Mutating a nanobody against a bacterial SnoaL-like domain-containing protein

The target is a bacterial SnoaL-like domain-containing protein: MIIDEVADRFFAAIESGDTDALLALYAPDAVIWHNEDGTEQTVEQNLRVLRWLTRTVADLEYRDVRRIVHDGGFVQQHLLTGTLPDGEDLAIPAGLFVDVADDHIVRINEYVDSAHLRPLLTTRRTNR

The starting nanobody, numbered sequentially rather than by an antibody scheme, is: EVQLVESGGGLVQPGGSLRLSCAASGFTIRDSMLSWVRQAPGKGLEWVATIMSKEGNIYYVDSVKGRFTISRDNAKKSLYLQMNSLRAEDTAVYYCARYTRKKKKGGGSSREFHRGQGTLVTVSS

Here is the predicted structure of the unmutated complex.
């Protein structure tokens, strides 16, 4: 499988909420890091976040995708969009550095502006 | 065609209760993100509560949490809002609303927002 197909399947699985597909695309010891809180998530921790995201945001969609594939993975910028429970638009520009080995994602470094992320974080607190 | 028809509004004293209903047709209510929004006299629309599609996660604006309950009945194609401990600031026209997105050829999507004509709730002593 070429790296571009790994990337396509990964983001499509998030858009459809297919957590089984996501689990299959991650290496078991993959690490997911976000600049917002500086923490490293395990696959299991990240899948809980993604499951929450796909249940909370209606019509989740990756737009304006610009991807560069290289020998060890890919770099991508995109706009993540959807509808929050209060009817407001979610619009998060993001940059990702993704390492891929043997057709599996082994590391994601994701960069977002915390201001764009804030409506989603507020929604998480309200659902509690 | 998509239709949303609200009912159950009226005049109620502070501390009272009302149950609003929304009859839905032209779409599968289970597969839809459905909300109650309200508009007080001279004000803009304020979001009140949402029930998400499929697994039915529920969200409320802080000012109504613990007092209002959103629910749906997929068999009756209806959305409900039980309003308890009503206050003067709850006075508004209440609308049942649906959010959808259409996929476009070549990628992307457009968001659509539909609401009914509303039902008036007046909380006054």
């Amino acid at each position: 499988m070429i790296i571009d197909e790994v990337a396509d399947r990964f983001f499509a699985a998030i858009e459809s909420g297919d957590t089984d597909a996501l689990l299959a695309l991650y290496a078991p010891d993959a690490v997911i890091w976000h600049n917002e809180d500086g923490t490293e998530q395990t696959v299991e921790q990240n899948l809980r976040v993604l499951r929450w995201l796909t249940r909370t945001v209606a019509d989740l969609e990756y737009r304006d995708v610009r991807r560069i594939v290289h020998d060890g993975g890919f770099v991508q910028q995109h706009l993540l969009t959807g509808t929050l429970p209060d009817g407001e638009d979610l619009a998060i520009p993001a940059g990702l550095f993704v390492d891929v080995a043997d057709d599996h994602i082994v590391r994601i470094n994701e960069y977002v502006d915390s201001a764009h992320l804030r409506p989603l974080l507020t929604t998480r607190r309200t659902n509690r | 065609e998509v239709q949303l028809v609200e009912s159950g509004g009226g005049l109620v004293q502070p501390g009272g209760s009302l149950r609003l209903s929304c009859a839905a047709s032209g779409f599968t209510i289970r597969d839809s993100m459905l909300s109650w929004v309200r508009q007080a006299p001279g004000k803009g629309l304020e979001w009140v509560a949402t029930i998400m599609s499929k697994e039915g996660n529920i969200y409320y604006v802080d000012s109504v949490k613990g007092r209002f309950t959103i629910s749906r009945d997929n068999a009756k194609k209806s959305l409900y809002l039980q309003m308890n401990s009503l206050r003067a600031e709850d006075t508004a026209v209440y609308y049942c609303a649906r959010y959808t997105r259409k996929k476009k050829k070549g990628g992307g999507s457009s968001r659509e927002f539909h609401r009914g004509q509303g039902t008036l709730v007046t909380v006054s002593s």

All structures and effects described here are model predictions, and none has been checked by experiment.

The first mutant changes the binder from M to W at position 33 and from R to Y at position 101, and it is predicted to be damaging. In the starting design, M33 in CDR1 lies against target A58, T83 and P85, while R101 in CDR3 rests on target D59 and G82 and forms a salt bridge with D89. The mutant cannot be placed reliably on the target. Tryptophan may be too bulky, and tyrosine cannot supply the charge, but either could be responsible. The starting design remains the running best.

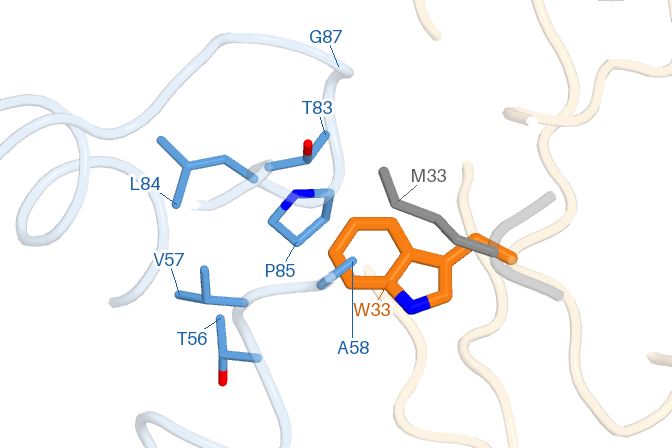
M to W at position 33 near target A58, T83 and P85, with the old side chain gray, the new one orange and target residues blue. The close-ups each come from a single predicted structure, whose polar contacts are dashed; the text goes by what most predictions agree on, which may be fewer bonds.

With N to D at position 57 and K to G at position 104, predicted affinity is much higher. N57 in CDR2 only grazes target R55, whereas D57 forms salt bridges with target R55 and R125. Aspartate is about the size of asparagine but adds a negative charge that suits these arginines. Position 104 in CDR3 has no lasting contact before or after, so D57 is the likelier cause. Both mutations are carried forward.

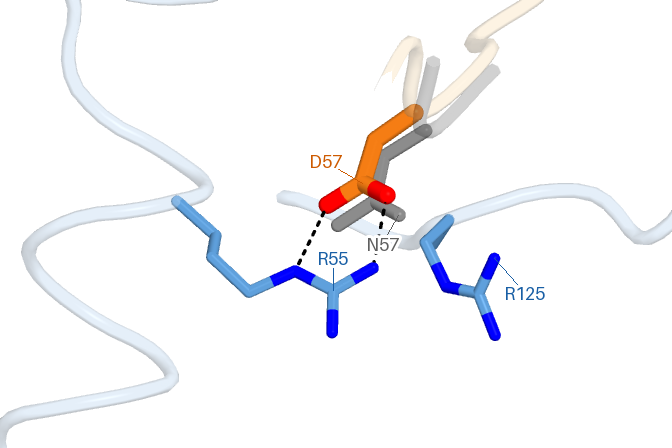
N to D at position 57, with target R55 and R125.

Combining D to N at position 57 with I to T at position 58 is predicted to be strongly damaging. Neutral N57 gives up both salt bridges. Its CDR2 neighbour I58 touches target R128 and shares a backbone hydrogen bond with T126, while T58 only skims target N127. The lost charge is a plausible main cause, though this pair does not separate the two effects. Neither mutation is kept.

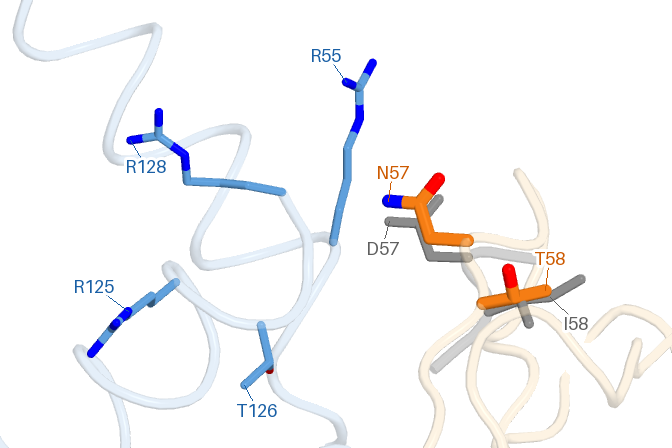
D to N at position 57 and I to T at position 58, with target R55, R125, T126 and R128.

In CDR3, G to A at position 108 and R to L at position 111 give much lower predicted affinity. G108 hardly reaches target R63, but R111 donates a hydrogen bond to the backbone of target G87 and pairs with D89. The mutant has no dependable pose. A leucine side chain can make neither polar interaction, which may explain the loss, and the running best stands.

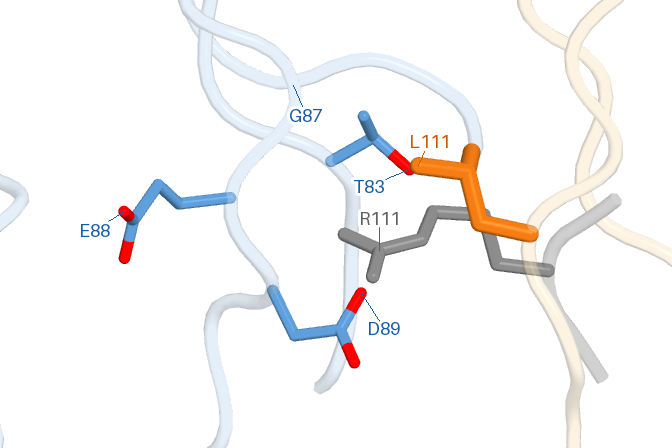
R to L at position 111, with target T83, G87, E88 and D89.

The mutant with G to Q at position 56 and T to Y at position 100 is predicted to be damaging and is set aside. Binder position 56 makes no stable contact in either form, and position 100 only brushes target D59 as threonine or tyrosine. The contacts do not explain this result.

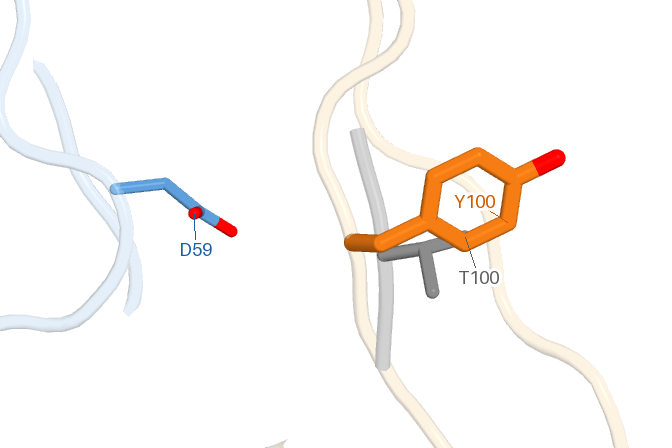
T to Y at position 100, with target D59.

Predicted affinity is much lower after R to L at position 101 and R to Y at position 111. In the running best, both arginines form salt bridges with target D89, although R101 also sits near the like charge of target R63. No trustworthy pose emerges for the mutant. Any relief of that repulsion is probably outweighed by losing the polar bonds around target G87 and D89, and both arginines stay.

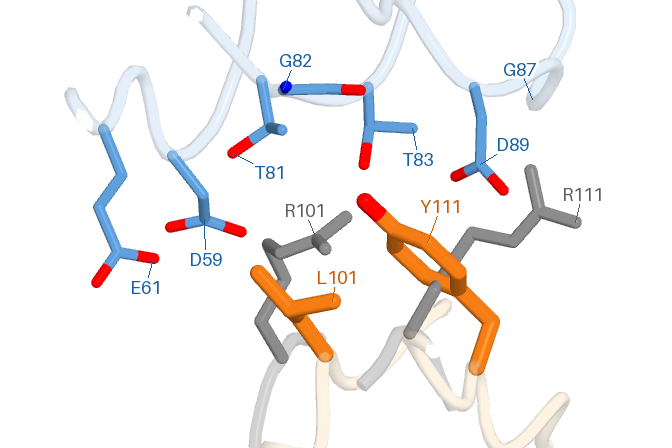
R to L at position 101 and R to Y at position 111, laid onto the earlier design's pose, with target D59, T83, G87 and D89.

S to A at position 35 together with R to K at position 111 is predicted to be tolerated, leaving affinity about the same. In CDR1, A35 loses only a faint contact with target P85. K111 keeps both the hydrogen bond to the backbone of target G87 and the salt bridge with D89, suggesting that another donor can stand in for arginine. With no gain, the running best is unchanged.

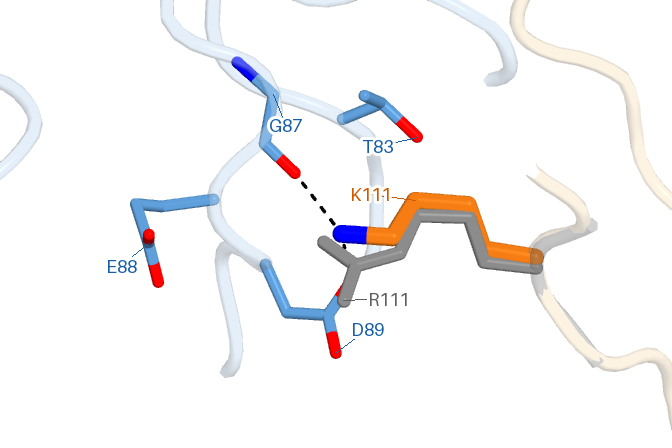
R to K at position 111, with target T83, G87, E88 and D89.

I to V at position 29 plus Y to F at position 59 is predicted to be advantageous. Position 29 in CDR1 has no persistent contact either way. In CDR2, Y59 hydrogen bonds to target T56 and lies against P85, T123, R124 and R125. F59 lacks the hydroxyl and settles against target T56, P85, T123 and N127. Binder D57 also gains packing with target R55, and binder R101 a hydrogen bond to target T83. The ring may matter more here than its hydroxyl, though an indirect effect of V29 is possible. Both mutations join the running best.

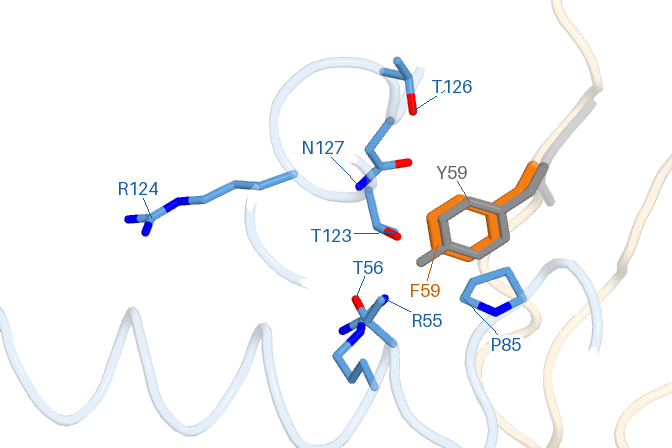
Y to F at position 59, with target T56, P85, T123 and N127.

Changing D to S at position 57 and G to Y at position 104 lowers predicted affinity. Short, neutral S57 loses the salt bridge and most of its contact with target R55, and Y104 finds no steady partner. Binder E55 gains salt bridges with target R51 and R55, and binder K103 gains one with target E61, but these apparently do not compensate. The mutant is dropped.

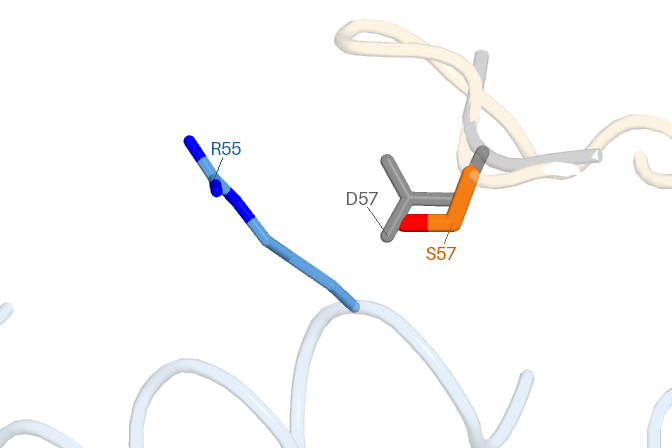
D to S at position 57, with target R55.

Two reversions, D to N at position 57 and F to Y at position 59, are predicted to be strongly damaging. Y59 keeps the ring's packing and recovers its hydrogen bond to target T56, but N57 only grazes target R55 and T56. Binder E55 again picks up a salt bridge with target R55, while binder R101 comes close to the positive target R63. E55 seems a poor substitute for an acid at position 57. The running best keeps D57 and F59.

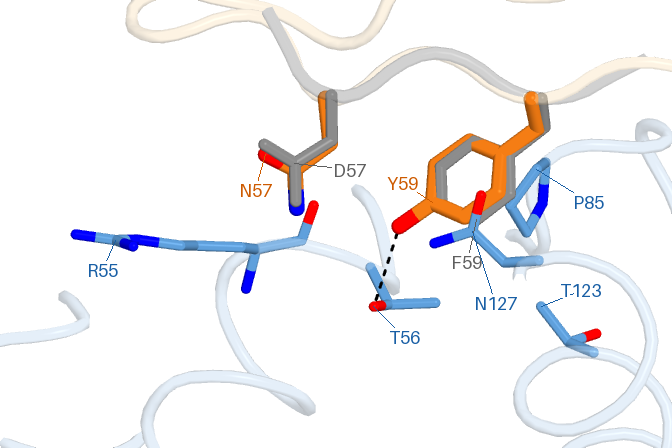
D to N at position 57 and F to Y at position 59, with target R55, T56, P85, T123 and N127.

For Y to W at position 99 with S to M at position 109, predicted affinity is lower. W99 lies against target G87 just as tyrosine does, and M109 makes only marginal contact with target E61 and R63. Elsewhere, binder F59 trades target N127 for R125, and framework K65 loses its hydrogen bond to the backbone of target T126. The larger CDR3 side chains may shift the binder without adding useful packing, and neither is retained.

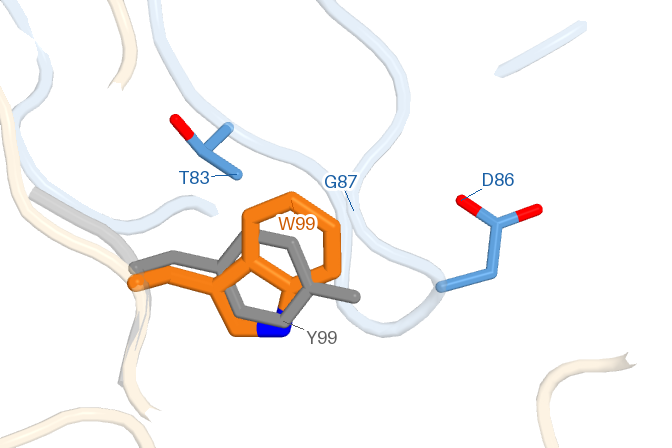
Y to W at position 99, with target T83, D86 and G87.

Pairing I to T at position 58 with F to M at position 113 gives higher predicted affinity. Position 58 only skims target N127 before and after, and position 113 in CDR3 has no regular contact, so direct contacts do not explain the gain. Binder Y99 and R111 both gain packing against target T83, which could reflect a small adjustment of CDR3. Both mutations are kept. The result also suggests that N57 was the main liability when it was paired with T58.

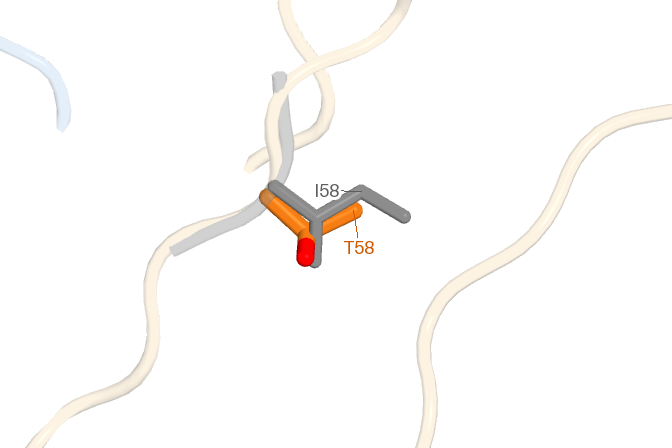
I to T at position 58, with no target residue close enough to be drawn.

T to P at position 100 and S to T at position 109 are together predicted to be strongly damaging. Both positions touch the target only lightly before and after, but nearby contacts rearrange. Binder Y99 loses target T83, and binder R101 loses its packing and backbone hydrogen bond with target G82. Binder R101 and R111 gain salt bridges with target D59, and R111 also bonds to target T83. Proline may distort the loop in a way these new bonds cannot repay. The running best stays as it is.

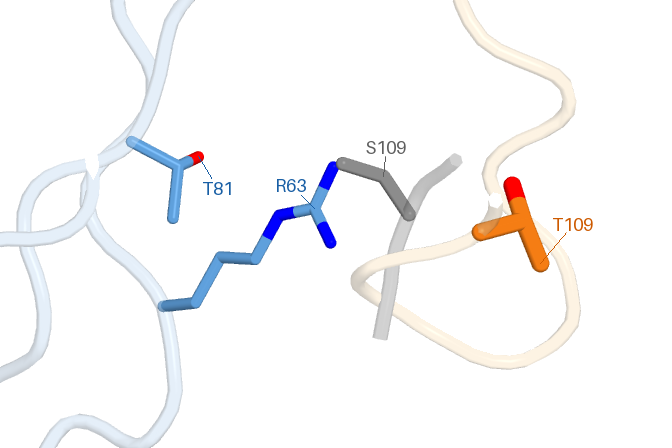
S to T at position 109, with target R63 and T81.

A mutant carrying T to I at position 58 and R to N at position 101 has lower predicted affinity. I58 makes only glancing contact with target N127 and R128. N101 still touches target D59 and hydrogen bonds to T83, but loses G82 and the salt bridge with D89. Arginine's reach and charge probably both count, although undoing T58 may contribute. Neither mutation is adopted.

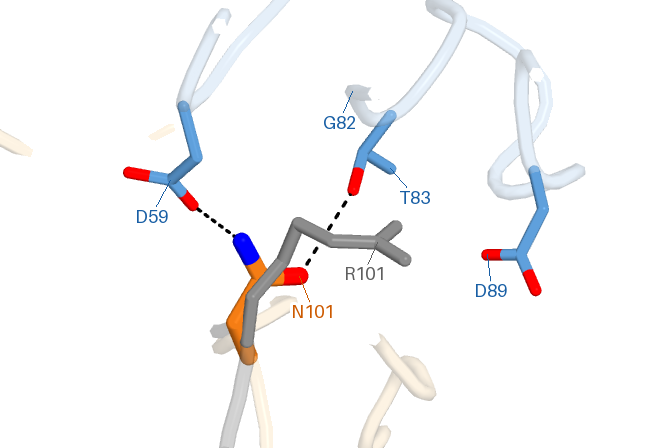
R to N at position 101, with target D59, G82, T83 and D89.

S to P at position 53 with R to S at position 111 is predicted to be advantageous. S53 in CDR2 has no stable contact, whereas P53 rests its ring against target A58. S111 preserves the packing with target T83 and the bond to the G87 backbone, and it hydrogen bonds to target D89 through both its side chain and its backbone. Binder S109 also gains packing against target R63. A small polar residue may let CDR3 approach more closely, but both mutations add contacts, so the credit cannot be assigned. This becomes the running best.

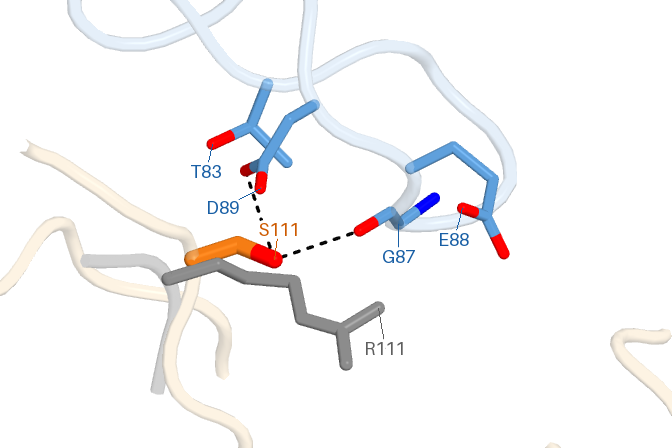
R to S at position 111, with target T83, G87, E88 and D89.

Introducing S to D at position 35 and F to L at position 59 makes predicted affinity much lower. S35 sits at the edge of target P85, and F59 spans target T56, P85, T123 and N127. The mutant's placement is too uncertain to read contacts from. Aspartate may bring an unpaired charge beside the nonpolar proline, and leucine may cover the patch less well than a flat ring. Both are discarded.

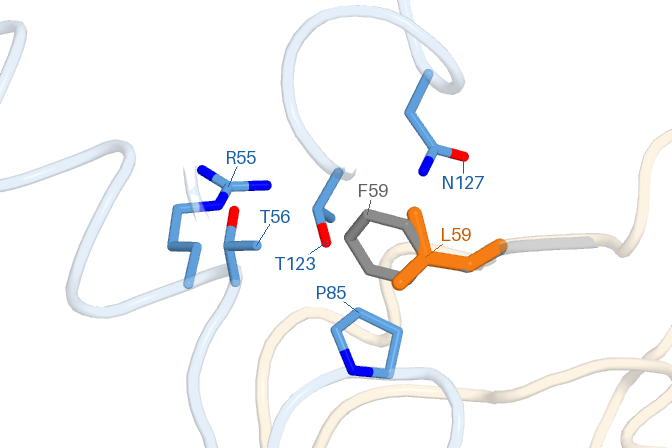
F to L at position 59, laid onto the earlier design's pose, with target T56, P85, T123 and N127.

Reverting D to N at position 57 and S to R at position 111 is predicted to be damaging. N57 still lies against target R55 but has no salt bridge. R111 retains only the bond to the backbone of target G87, without serine's contacts to T83 and D89. Binder S109 loses its packing with target R63, and binder M52 trades target V57 for P85. Losses at both mutated sites plausibly contribute, and the running best holds.

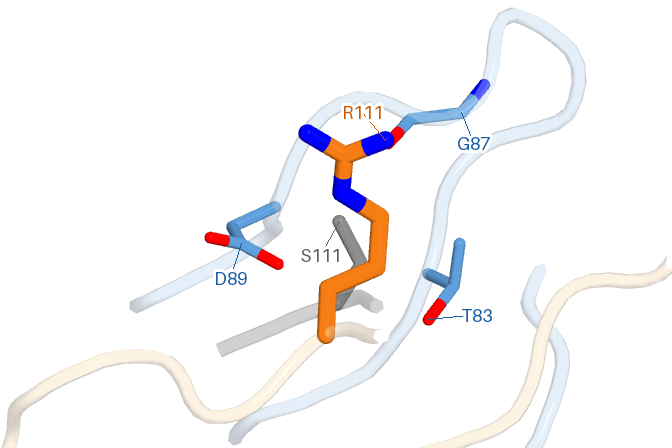
S to R at position 111, with target T83, G87 and D89.

With R to Q at position 101 and S to M at position 109, predicted affinity is lower. The binder adopts a different pose. Where R101 engages target D59, G82, T83 and D89, Q101 hydrogen bonds to target D99 and the backbone of G72. M109 leaves target R63 and just reaches V106. The move fits the idea that R101 helps anchor the original pose, though M109 could also disturb it. The mutant is not kept.

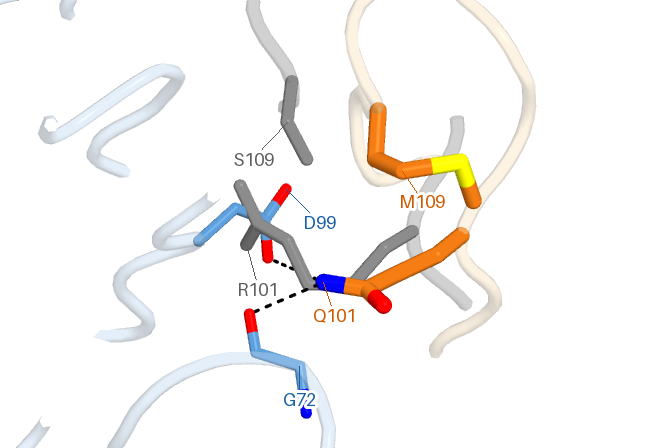
R to Q at position 101 and S to M at position 109, with the old binder laid onto the new pose beside target G72 and D99.

The best design overall is the one that gained P53 and S111: EVQLVESGGGLVQPGGSLRLSCAASGFTVRDSMLSWVRQAPGKGLEWVATIMPKEGDTFYVDSVKGRFTISRDNAKKSLYLQMNSLRAEDTAVYYCARYTRKKGKGGGSSSEMHRGQGTLVTVSS

It differs from the start by carrying V29, P53, D57, T58, F59, G104, S111 and M113. Its predicted affinity is much higher than the starting design's, and its interface is modelled with confidence.

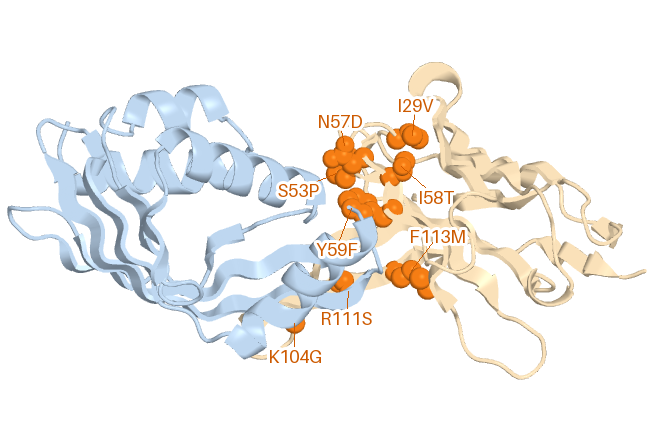
The whole final complex, with the target pale blue, the binder pale orange and side chains that differ from the start shown as orange spheres.

The predictions favor a binder that surrounds target P85 and A58 with mostly nonpolar side chains and places polar partners on either side. Binder M33, W47, T50 and F59 enclose target P85, with W47 and T50 also hydrogen bonding to its backbone, while binder M33, M52 and P53 cover target A58. Position 59 fares best with an aromatic ring, preferably phenylalanine. Nearby, the most consistent preference is for aspartate at binder position 57 facing target R55, and framework K65 adds a bond to the backbone of target T126.

In CDR3, the predictions favor Y99 against target T83 and G87, and a long, positive arginine at position 101 reaching target G82, T83 and D89. Position 111 suits a hydrogen bond donor that fits target G87 and D89: arginine and lysine both serve, and serine appears in the best design.

The predictions disfavor neutralizing binder position 57, replacing R101, or putting leucine or tyrosine at 111. Tryptophan at 33 or 99, aspartate at 35, leucine at 59, proline or tyrosine at 100, and larger residues at 109 also accompany lower predicted affinity. Because the mutations come in pairs, preferences that recur across several mutants deserve the most weight.